Mutations in a nanobody against a putative NTP binding protein

The target is a putative NTP binding protein from Gammaproteobacteria that contains a STAS domain.

Target sequence: MSGLNIIDKGAGHYLVEGDLTFATIDKQTVKSLSFLTAYKEITLDLGQVRNTDSAGLALMIEWIKYCRAKRTLLRFSNVPKQLLSMARLSGFDQDAHFAVHLG

Starting nanobody (VHH) sequence: DVQLVESGGGLVQAGGSLGLSCAASGTLPSINTMGWYRQAPGKQREMVATSSTGKPPKYADSAKGRFTISRDNAKNTVYLQMNSLKPEDTAVYYCNYEYLPSRNLAIEYWGQGTQVTVSS

Folding the sequences together gives this model.
């Protein structure tokens, strides 16, 4: 279990640290989604993720889909280069229109 | 991949001026928000100024009339001109870049911060 931790930093902020990979993502990780609705806005800080692969991408997409269904605002901070590159290749065609909400 | 490189911090006397810059690198959406936040010792990080594509800048009350945010979109660089500096402006100043790939989803990056110290 030493490879992946999701740490509650309070007020809807969570730190994800370690490896976000096939080796570290298990059935409990995939099923444990209720924390994503504890607040109206959730921030997942990925700045301490060391390694990732296609399982990490799949989990990220599941988190996005869950939050969208529950109308939770989801913010990812500091997305690792590896994961962002994979997400752009996999998800940008489905979201080809960046929805720009000038604030 | 987005990397934010901040510069321009330093030590300045009260009443002085300082210019900060932050360059964002990588392949980036052209429509975004860049901004400056600060954190003084023992305090929460707070917004100072933000610049969103196609919108007027926004400023914290403490910055209005003294600070000016601007950006060079061709260089993905945001600037903060700070005038009439006060000791209470002393903080680590952070650059932030944010964009929304879809409704209800935001991606953001933070710089490492640059120290601004205003002596009396």
């Amino acid at each position: 279990m030493s490879g992946l931790n999701i740490i509650d930093k309070g007020a809807g902020h969570y730190l994800v640290e370690g490896d976000l990979t096939f080796a570290t993502i298990d059935k409990q990780t995939v099923k444990s989604l209720s924390f994503l609705t504890a607040y109206k806005e959730i921030t997942l800080d990925l700045g301490q993720v060391r390694n990732t692969d296609s399982a990490g991408l799949a989990l990220m997409i599941e988190w996005i889909k869950y939050c969208r269904a529950k109308r939770t605002l989801l913010r990812f901070s500091n997305v690792p280069k590896q994961l962002l590159s994979m997400a752009r290749l996999s998800g940008f065609d489905q979201d080809a229109h960046f929805a720009v909400h000038l604030g | 991949d987005v990397q934010l490189v901040e510069s321009g911090g330093g030590l300045v006397q009260a009443g002085g001026s300082l210019g900060l810059s932050c360059a964002a690198s990588g392949t980036l959406p052209s429509i975004n928000t860049m901004g400056w936040y600060r954190q003084a010792p023992g305090k929460q990080r707070e917004m100072v100024a933000t610049s969103s594509t196609g919108k007027p800048p926004k400023y914290a009350d403490s910055a209005k009339g003294r600070f000016t945010i601007s950006r060079d979109n061709a260089k993905n660089t945001v600037y903060l001109q700070m005038n009439s500096l006060k000791p209470e402006d002393t903080a680590v100043y952070y650059c932030n870049y944010e964009y929304l790939p879809s409704r209800n989803l935001a991606i953001e990056y933070w710089g490492q911060g640059t120290q601004v110290t205003v002596s009396s």

All structures and changes in binding described here are predictions, not measurements.

1. The nanobody mutations Thr27→Val/Ser52→Asn/Asn104→Gly (numbered sequentially along each chain) leave the score about level with the parent sequence, the best design so far. In CDR1, Val27 makes a backbone hydrogen bond to target Arg88, which threonine only grazes, while Asn52 in CDR2 loses a faint contact with target Gly103. In CDR3, Gly104 keeps asparagine's backbone hydrogen bond with target Leu74, suggesting that the asparagine side chain adds little. The parent sequence stays.

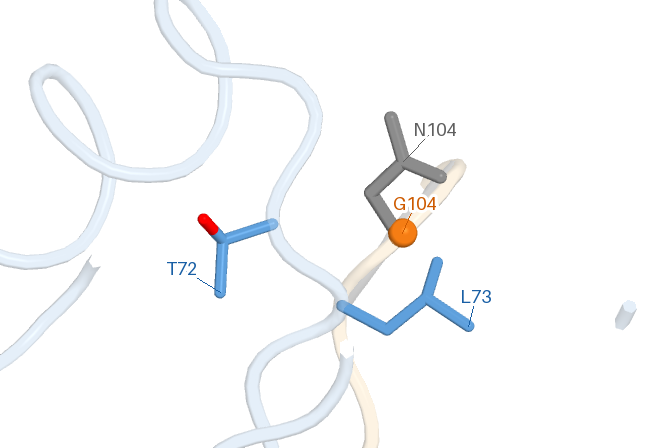
Asn104→Gly is shown near target Thr72 and Leu73, with the old side chain gray, the new residue orange and the target blue. Only one of the repeated predictions is pictured each time, with dashes for its possible hydrogen bonds; the text counts only contacts that most of the models share.

2. Pro29→Trp in CDR1 is inferior by the score. Proline has no steady contact, whereas tryptophan rests against target Asp93. However, the nanobody shifts and its Ile107 loses contact with target Phe76, so the new contact may come at the expense of better hydrophobic packing in CDR3.

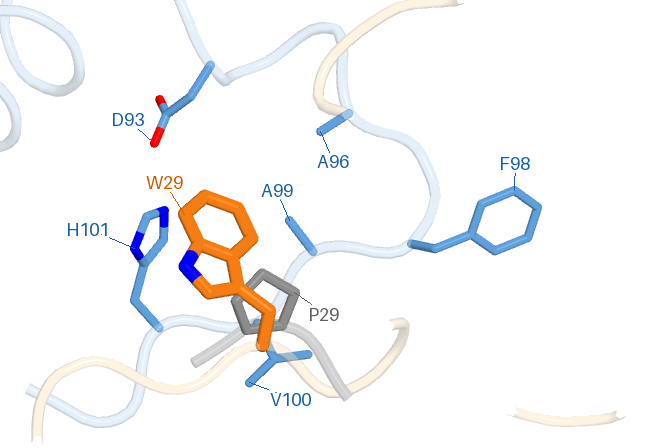
Pro29→Trp is shown with target Asp93, Ala96 and Phe98 to His101.

3. Leu105→Gly in CDR3 is far inferior by the score. Leucine sits against target Ile64, Leu74 and Phe76, a hydrophobic patch where a helix meets a strand. Glycine has no side chain to cover it, which probably explains why this design cannot be placed reliably on the target.

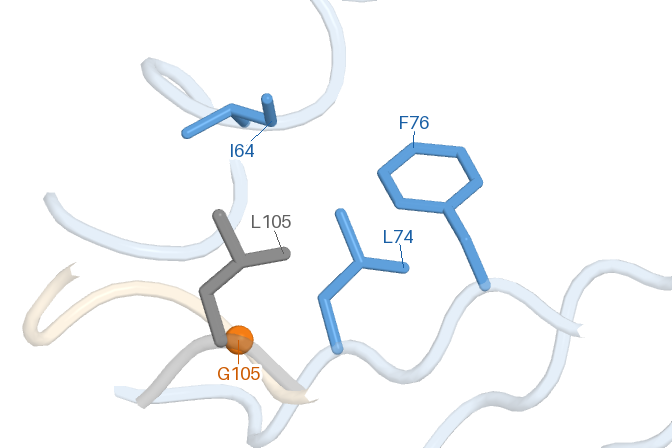
Leu105→Gly is laid onto the parent's pose beside target Ile64, Leu74 and Phe76.

4. With Asn104→Tyr, the design is superior by the score and becomes the parent sequence. The backbone bond with target Leu74 remains, and tyrosine adds packing against target Arg68, Arg71, Thr72 and Leu73. A broad ring suits the long arginine side chains and the leucine, and this extra surface is the likely source of the gain. Nanobody Tyr99 also picks up target Leu102, while Ser102 loses its hydrogen bond to target Arg68 and Leu105 its packing against target Leu74.

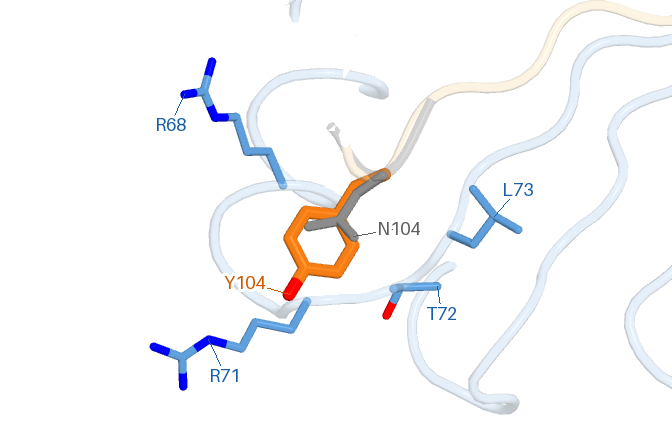
Asn104→Tyr is shown with target Arg68, Arg71, Thr72 and Leu73.

5. Glu108→Tyr in CDR3 gives a design that is far inferior by the score. Glutamate lies across target Arg75 and Ser77, forming a salt bridge with the first and a hydrogen bond with the second, while its backbone pairs with target Phe76 and Asn78. With tyrosine, no dependable pose emerges. Lost charge, added bulk or both could be responsible.

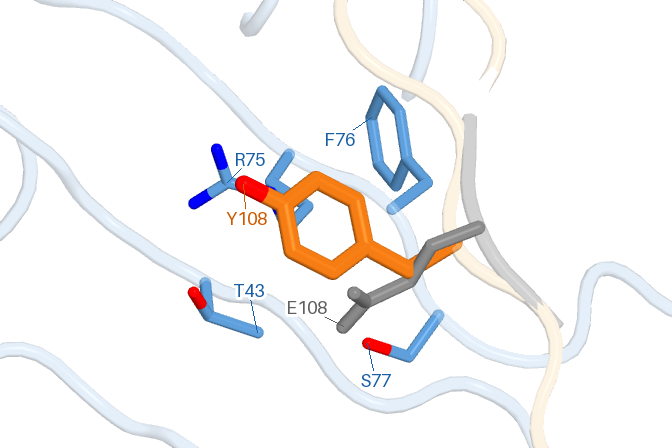
Glu108→Tyr is laid onto the parent's pose beside target Thr43, Arg75, Phe76 and Ser77.

6. Tyr109→Ser in CDR3 is about equal to the parent sequence by the score. Tyrosine packs against target Asn78, which serine only brushes. Nanobody Pro101 gains contact with target Asp93, and Ile107 trades target Val79 for Phe92. The ring appears dispensable, although these adjustments may mask its loss. The mutation is not kept.

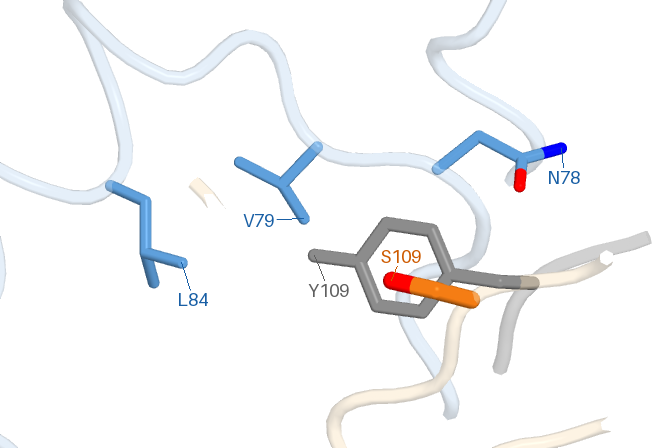
Tyr109→Ser is shown with target Asn78, Val79 and Leu84.

7. Thr27→Gln/Pro101→Leu/Ala106→Tyr is inferior by the score, and by a wide margin. In the parent sequence, Thr27 has no steady contact, Pro101 touches target Leu102, and Ala106 lies against target Arg75 while its backbone bonds with target Leu74 and Phe76. The new design has no reliable pose. Tyrosine may crowd that close backbone pairing, but its effect cannot be separated from those of the other mutations.

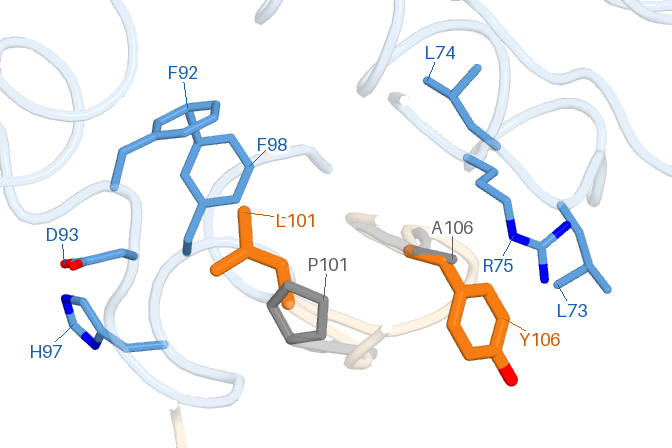
Ala106→Tyr and Pro101→Leu are shown with target Leu73 to Arg75, Phe92, Asp93, His97 and Phe98.

8. By the score, Tyr99→Leu in CDR3 is inferior. Leucine keeps tyrosine's contact with target Leu102. Nanobody Pro101 even gains packing and a backbone hydrogen bond with target His101, and Ile107 reaches target Phe98. The contacts do not explain the decline.

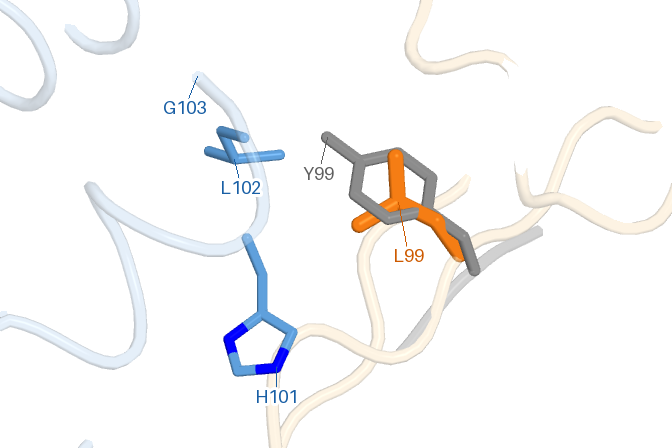
Tyr99→Leu is shown with target His101, Leu102 and Gly103.

9. The combination Tyr99→His/Tyr104→Thr/Tyr109→Leu is inferior by the score. His99 exchanges packing against target Leu102 for a hydrogen bond to the backbone of target Asp93. Thr104 keeps tyrosine's contacts except for target Leu73, and Leu109 only skims target Asn78 and Val79. The pose moves, separating nanobody Ile107 from target Val79 and breaking the salt bridge from Glu108 to target Arg75. These losses may outweigh the new bond, though no single mutation can be blamed.

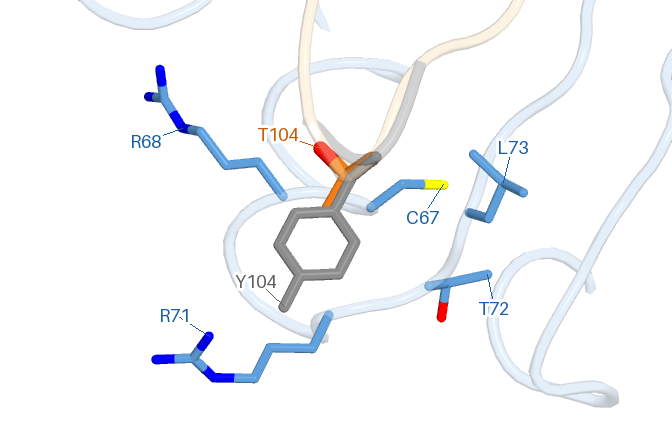
Tyr104→Thr is shown with target Cys67, Arg68 and Arg71 to Leu73.

10. Glu98→Gln/Ala106→Gln/Glu108→Gln, all in CDR3, is far inferior by the score. All three original residues meet target Arg75, the glutamates through salt bridges and the alanine through packing. Glutamine can hydrogen-bond but cannot balance arginine's charge, and the design finds no trustworthy pose. Neutralizing the acids is a plausible cause, as is the longer side chain at 106.

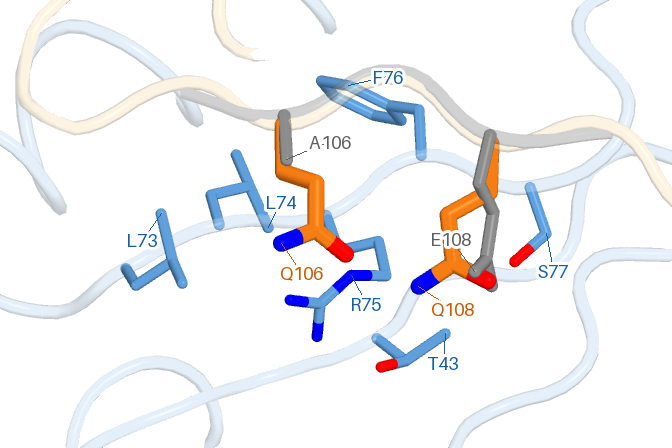
Glu108→Gln and Ala106→Gln are laid onto the parent's pose beside target Thr43 and Leu73 to Ser77.

11. With Pro29→Ala/Ser102→Phe/Ala106→Pro, the design is far inferior by the score. In the parent sequence, Pro29 makes no lasting contact, Ser102 rests against target His97 and Phe98, and Ala106 pairs with the target strand. Proline lacks the backbone NH used in such pairing, which could explain why the design's placement is uncertain. The other two mutations may contribute as well.

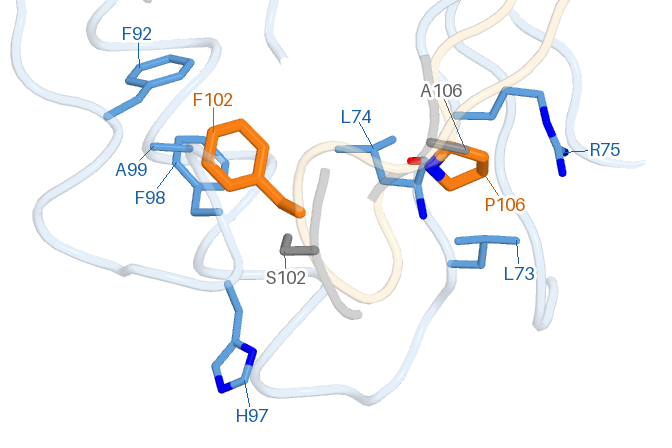
Ser102→Phe and Ala106→Pro are laid onto the parent's pose beside target Leu73 to Arg75, Phe92 and His97 to Ala99.

12. Ser102→Met in CDR3 leaves the score essentially unchanged and is not carried forward. Methionine keeps serine's contact with target Phe98 and reaches target Arg68 instead of His97. The pose shifts, and nanobody Tyr99 comes away from target Leu102. The longer side chain seems to exchange contacts without a net benefit.

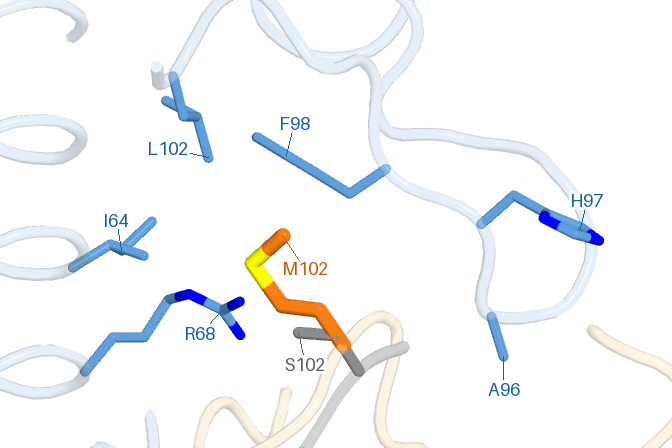
Ser102→Met is shown with target Ile64, Arg68, Ala96 to Phe98 and Leu102.

13. Tyr104→Ser is inferior by the score. Serine preserves the backbone bond with target Leu74 but gives up the packing against target Arg68, Arg71, Thr72 and Leu73. Elsewhere, nanobody Thr27 gains a backbone hydrogen bond to target Arg88, Leu105 regains target Leu74, and Tyr99 loses target Leu102. Taken with asparagine, glycine and threonine at this position, the result suggests that many residues can supply the backbone bond, while the ring provides the advantage.

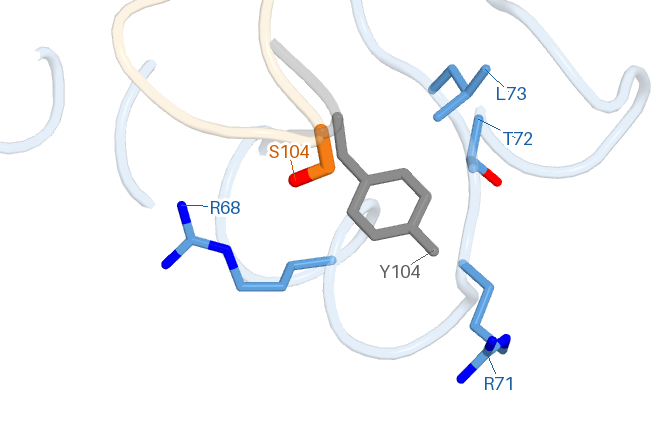
Tyr104→Ser is shown with target Arg68, Arg71, Thr72 and Leu73.

14. By the score, Leu28→Phe/Pro29→Asn/Leu105→Gly is far inferior. Neither CDR1 residue steadily touches the target in the parent sequence, whereas Leu105 sits against target Ile64, Phe76 and Phe98. No convincing pose is found. Leu105→Gly has the same effect alone in design 3, so it is probably sufficient here, and little can be learned about the CDR1 mutations.

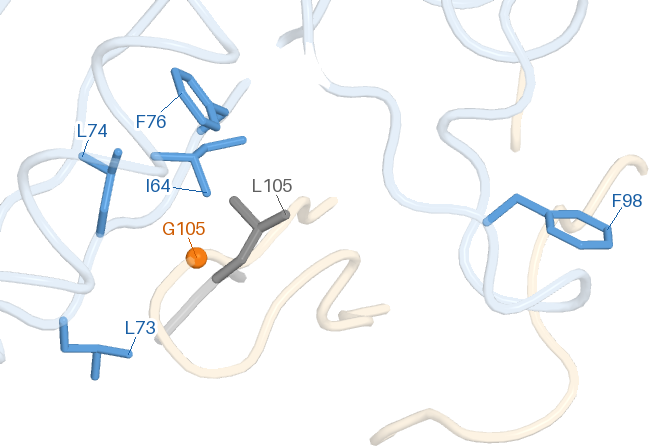
Leu105→Gly is shown with target Ile64, Leu73, Leu74, Phe76 and Phe98.

15. Leu105→Asp is far inferior to the parent sequence by the score. Aspartate is branched like leucine, but it would bring a charge against target Ile64, Phe76 and Phe98, which cannot compensate for the water it must shed. The complex cannot be modelled with confidence. Together with the glycine results, this implies that the site needs both bulk and nonpolar character.

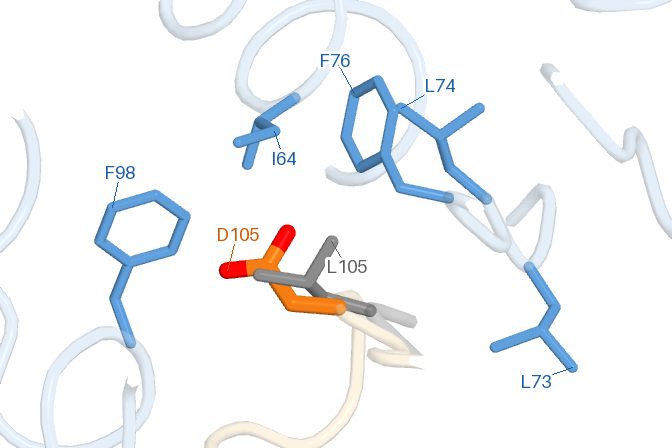
Leu105→Asp is laid onto the parent's pose beside target Ile64, Leu73, Leu74, Phe76 and Phe98.

16. Tyr99→Trp is superior by the score and joins Tyr104 in the parent sequence. Tryptophan leaves tyrosine's partner, target Leu102, and makes only glancing contact with target Arg88, which hardly explains the gain. The benefit may be indirect, since nanobody Thr27 gains a backbone hydrogen bond to target Arg88 and Ile107 gains packing against target Phe92. However, each of those contacts also appears separately in a design that does not improve.

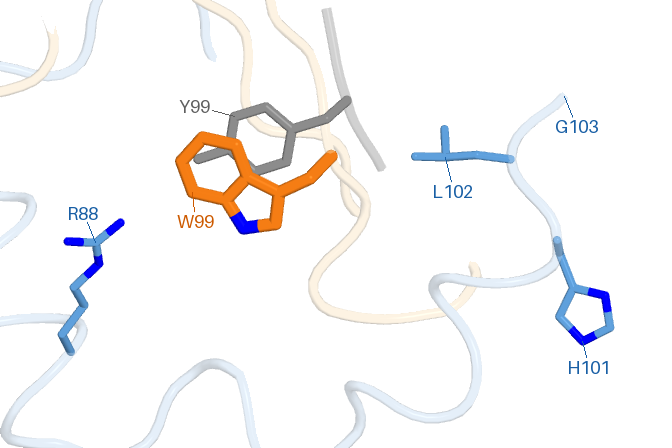
Tyr99→Trp is shown with target Arg88, His101, Leu102 and Gly103.

17. Ser30→Arg/Leu100→Met/Pro101→Val gives a design that is superior by the score, and all three mutations are kept. Position 30 in CDR1 has no steady contact before or after. In CDR3, Met100 grazes target Leu73 instead of Ala99 and Leu102, and Val101 keeps proline's contact with target Asp93 but not Phe92. The clearest change is at nanobody Trp99, which now packs against target Arg88, Phe92 and Asp93. Replacing the rigid proline may let the loop seat this ring, but none of the three mutations is tested alone.

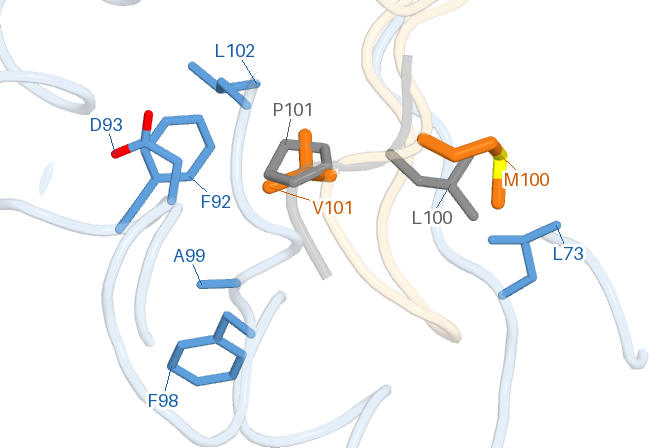
Pro101→Val and Leu100→Met are shown with target Leu73, Phe92, Asp93, Phe98, Ala99 and Leu102.

Design 17 is the best overall, carrying Ser30→Arg/Tyr99→Trp/Leu100→Met/Pro101→Val/Asn104→Tyr. It is far superior to the starting nanobody by the score, and its interface is predicted with confidence.

Final sequence: DVQLVESGGGLVQAGGSLGLSCAASGTLPRINTMGWYRQAPGKQREMVATSSTGKPPKYADSAKGRFTISRDNAKNTVYLQMNSLKPEDTAVYYCNYEWMVSRYLAIEYWGQGTQVTVSS

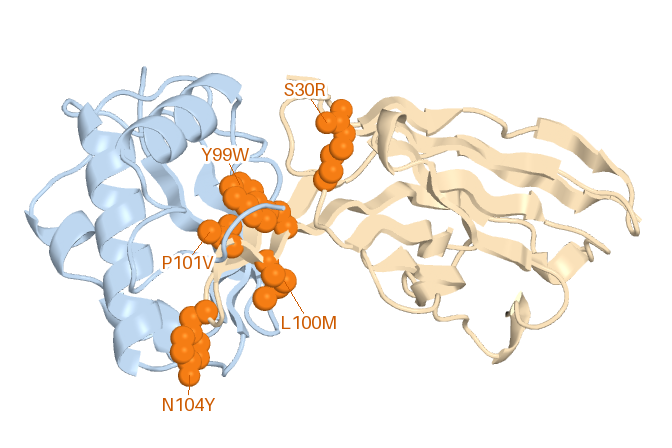
The whole final complex is shown with the target pale blue, the nanobody pale orange and the side chains that differ from the start as orange spheres.

The predictions favor a binder whose CDR3 runs along the target's strand, with the backbones of binder residues 104, 106 and 108 hydrogen-bonded to target Leu74, Phe76 and Asn78. On the hydrophobic side of this pairing, binder Leu105 and Ile107 cover target Ile64, Phe76, Val79 and Phe92. On the polar side, the favored arrangement is a small Ala106 with Glu98 and Glu108 around target Arg75. In the final model Glu98 supplies the salt bridge, while Glu108 packs against that arginine and hydrogen-bonds to target Ser77.

The predicted gains from single mutations come from large aromatic side chains flanking this core: Tyr104 against target Arg68, Arg71 and Thr72, and Trp99, which ends up against target Arg88, Phe92 and Asp93. Binder Arg30, Met100 and Val101 are supported only as a set, and positions 102 and 109 tolerate methionine and serine, respectively.

The predictions argue against glycine or aspartate at binder position 105, tyrosine at 108, serine at 104, leucine at 99 and tryptophan at 29. Proline or a large side chain at 106, and neutralizing both glutamates, are also best avoided, although that evidence comes only from combined mutations.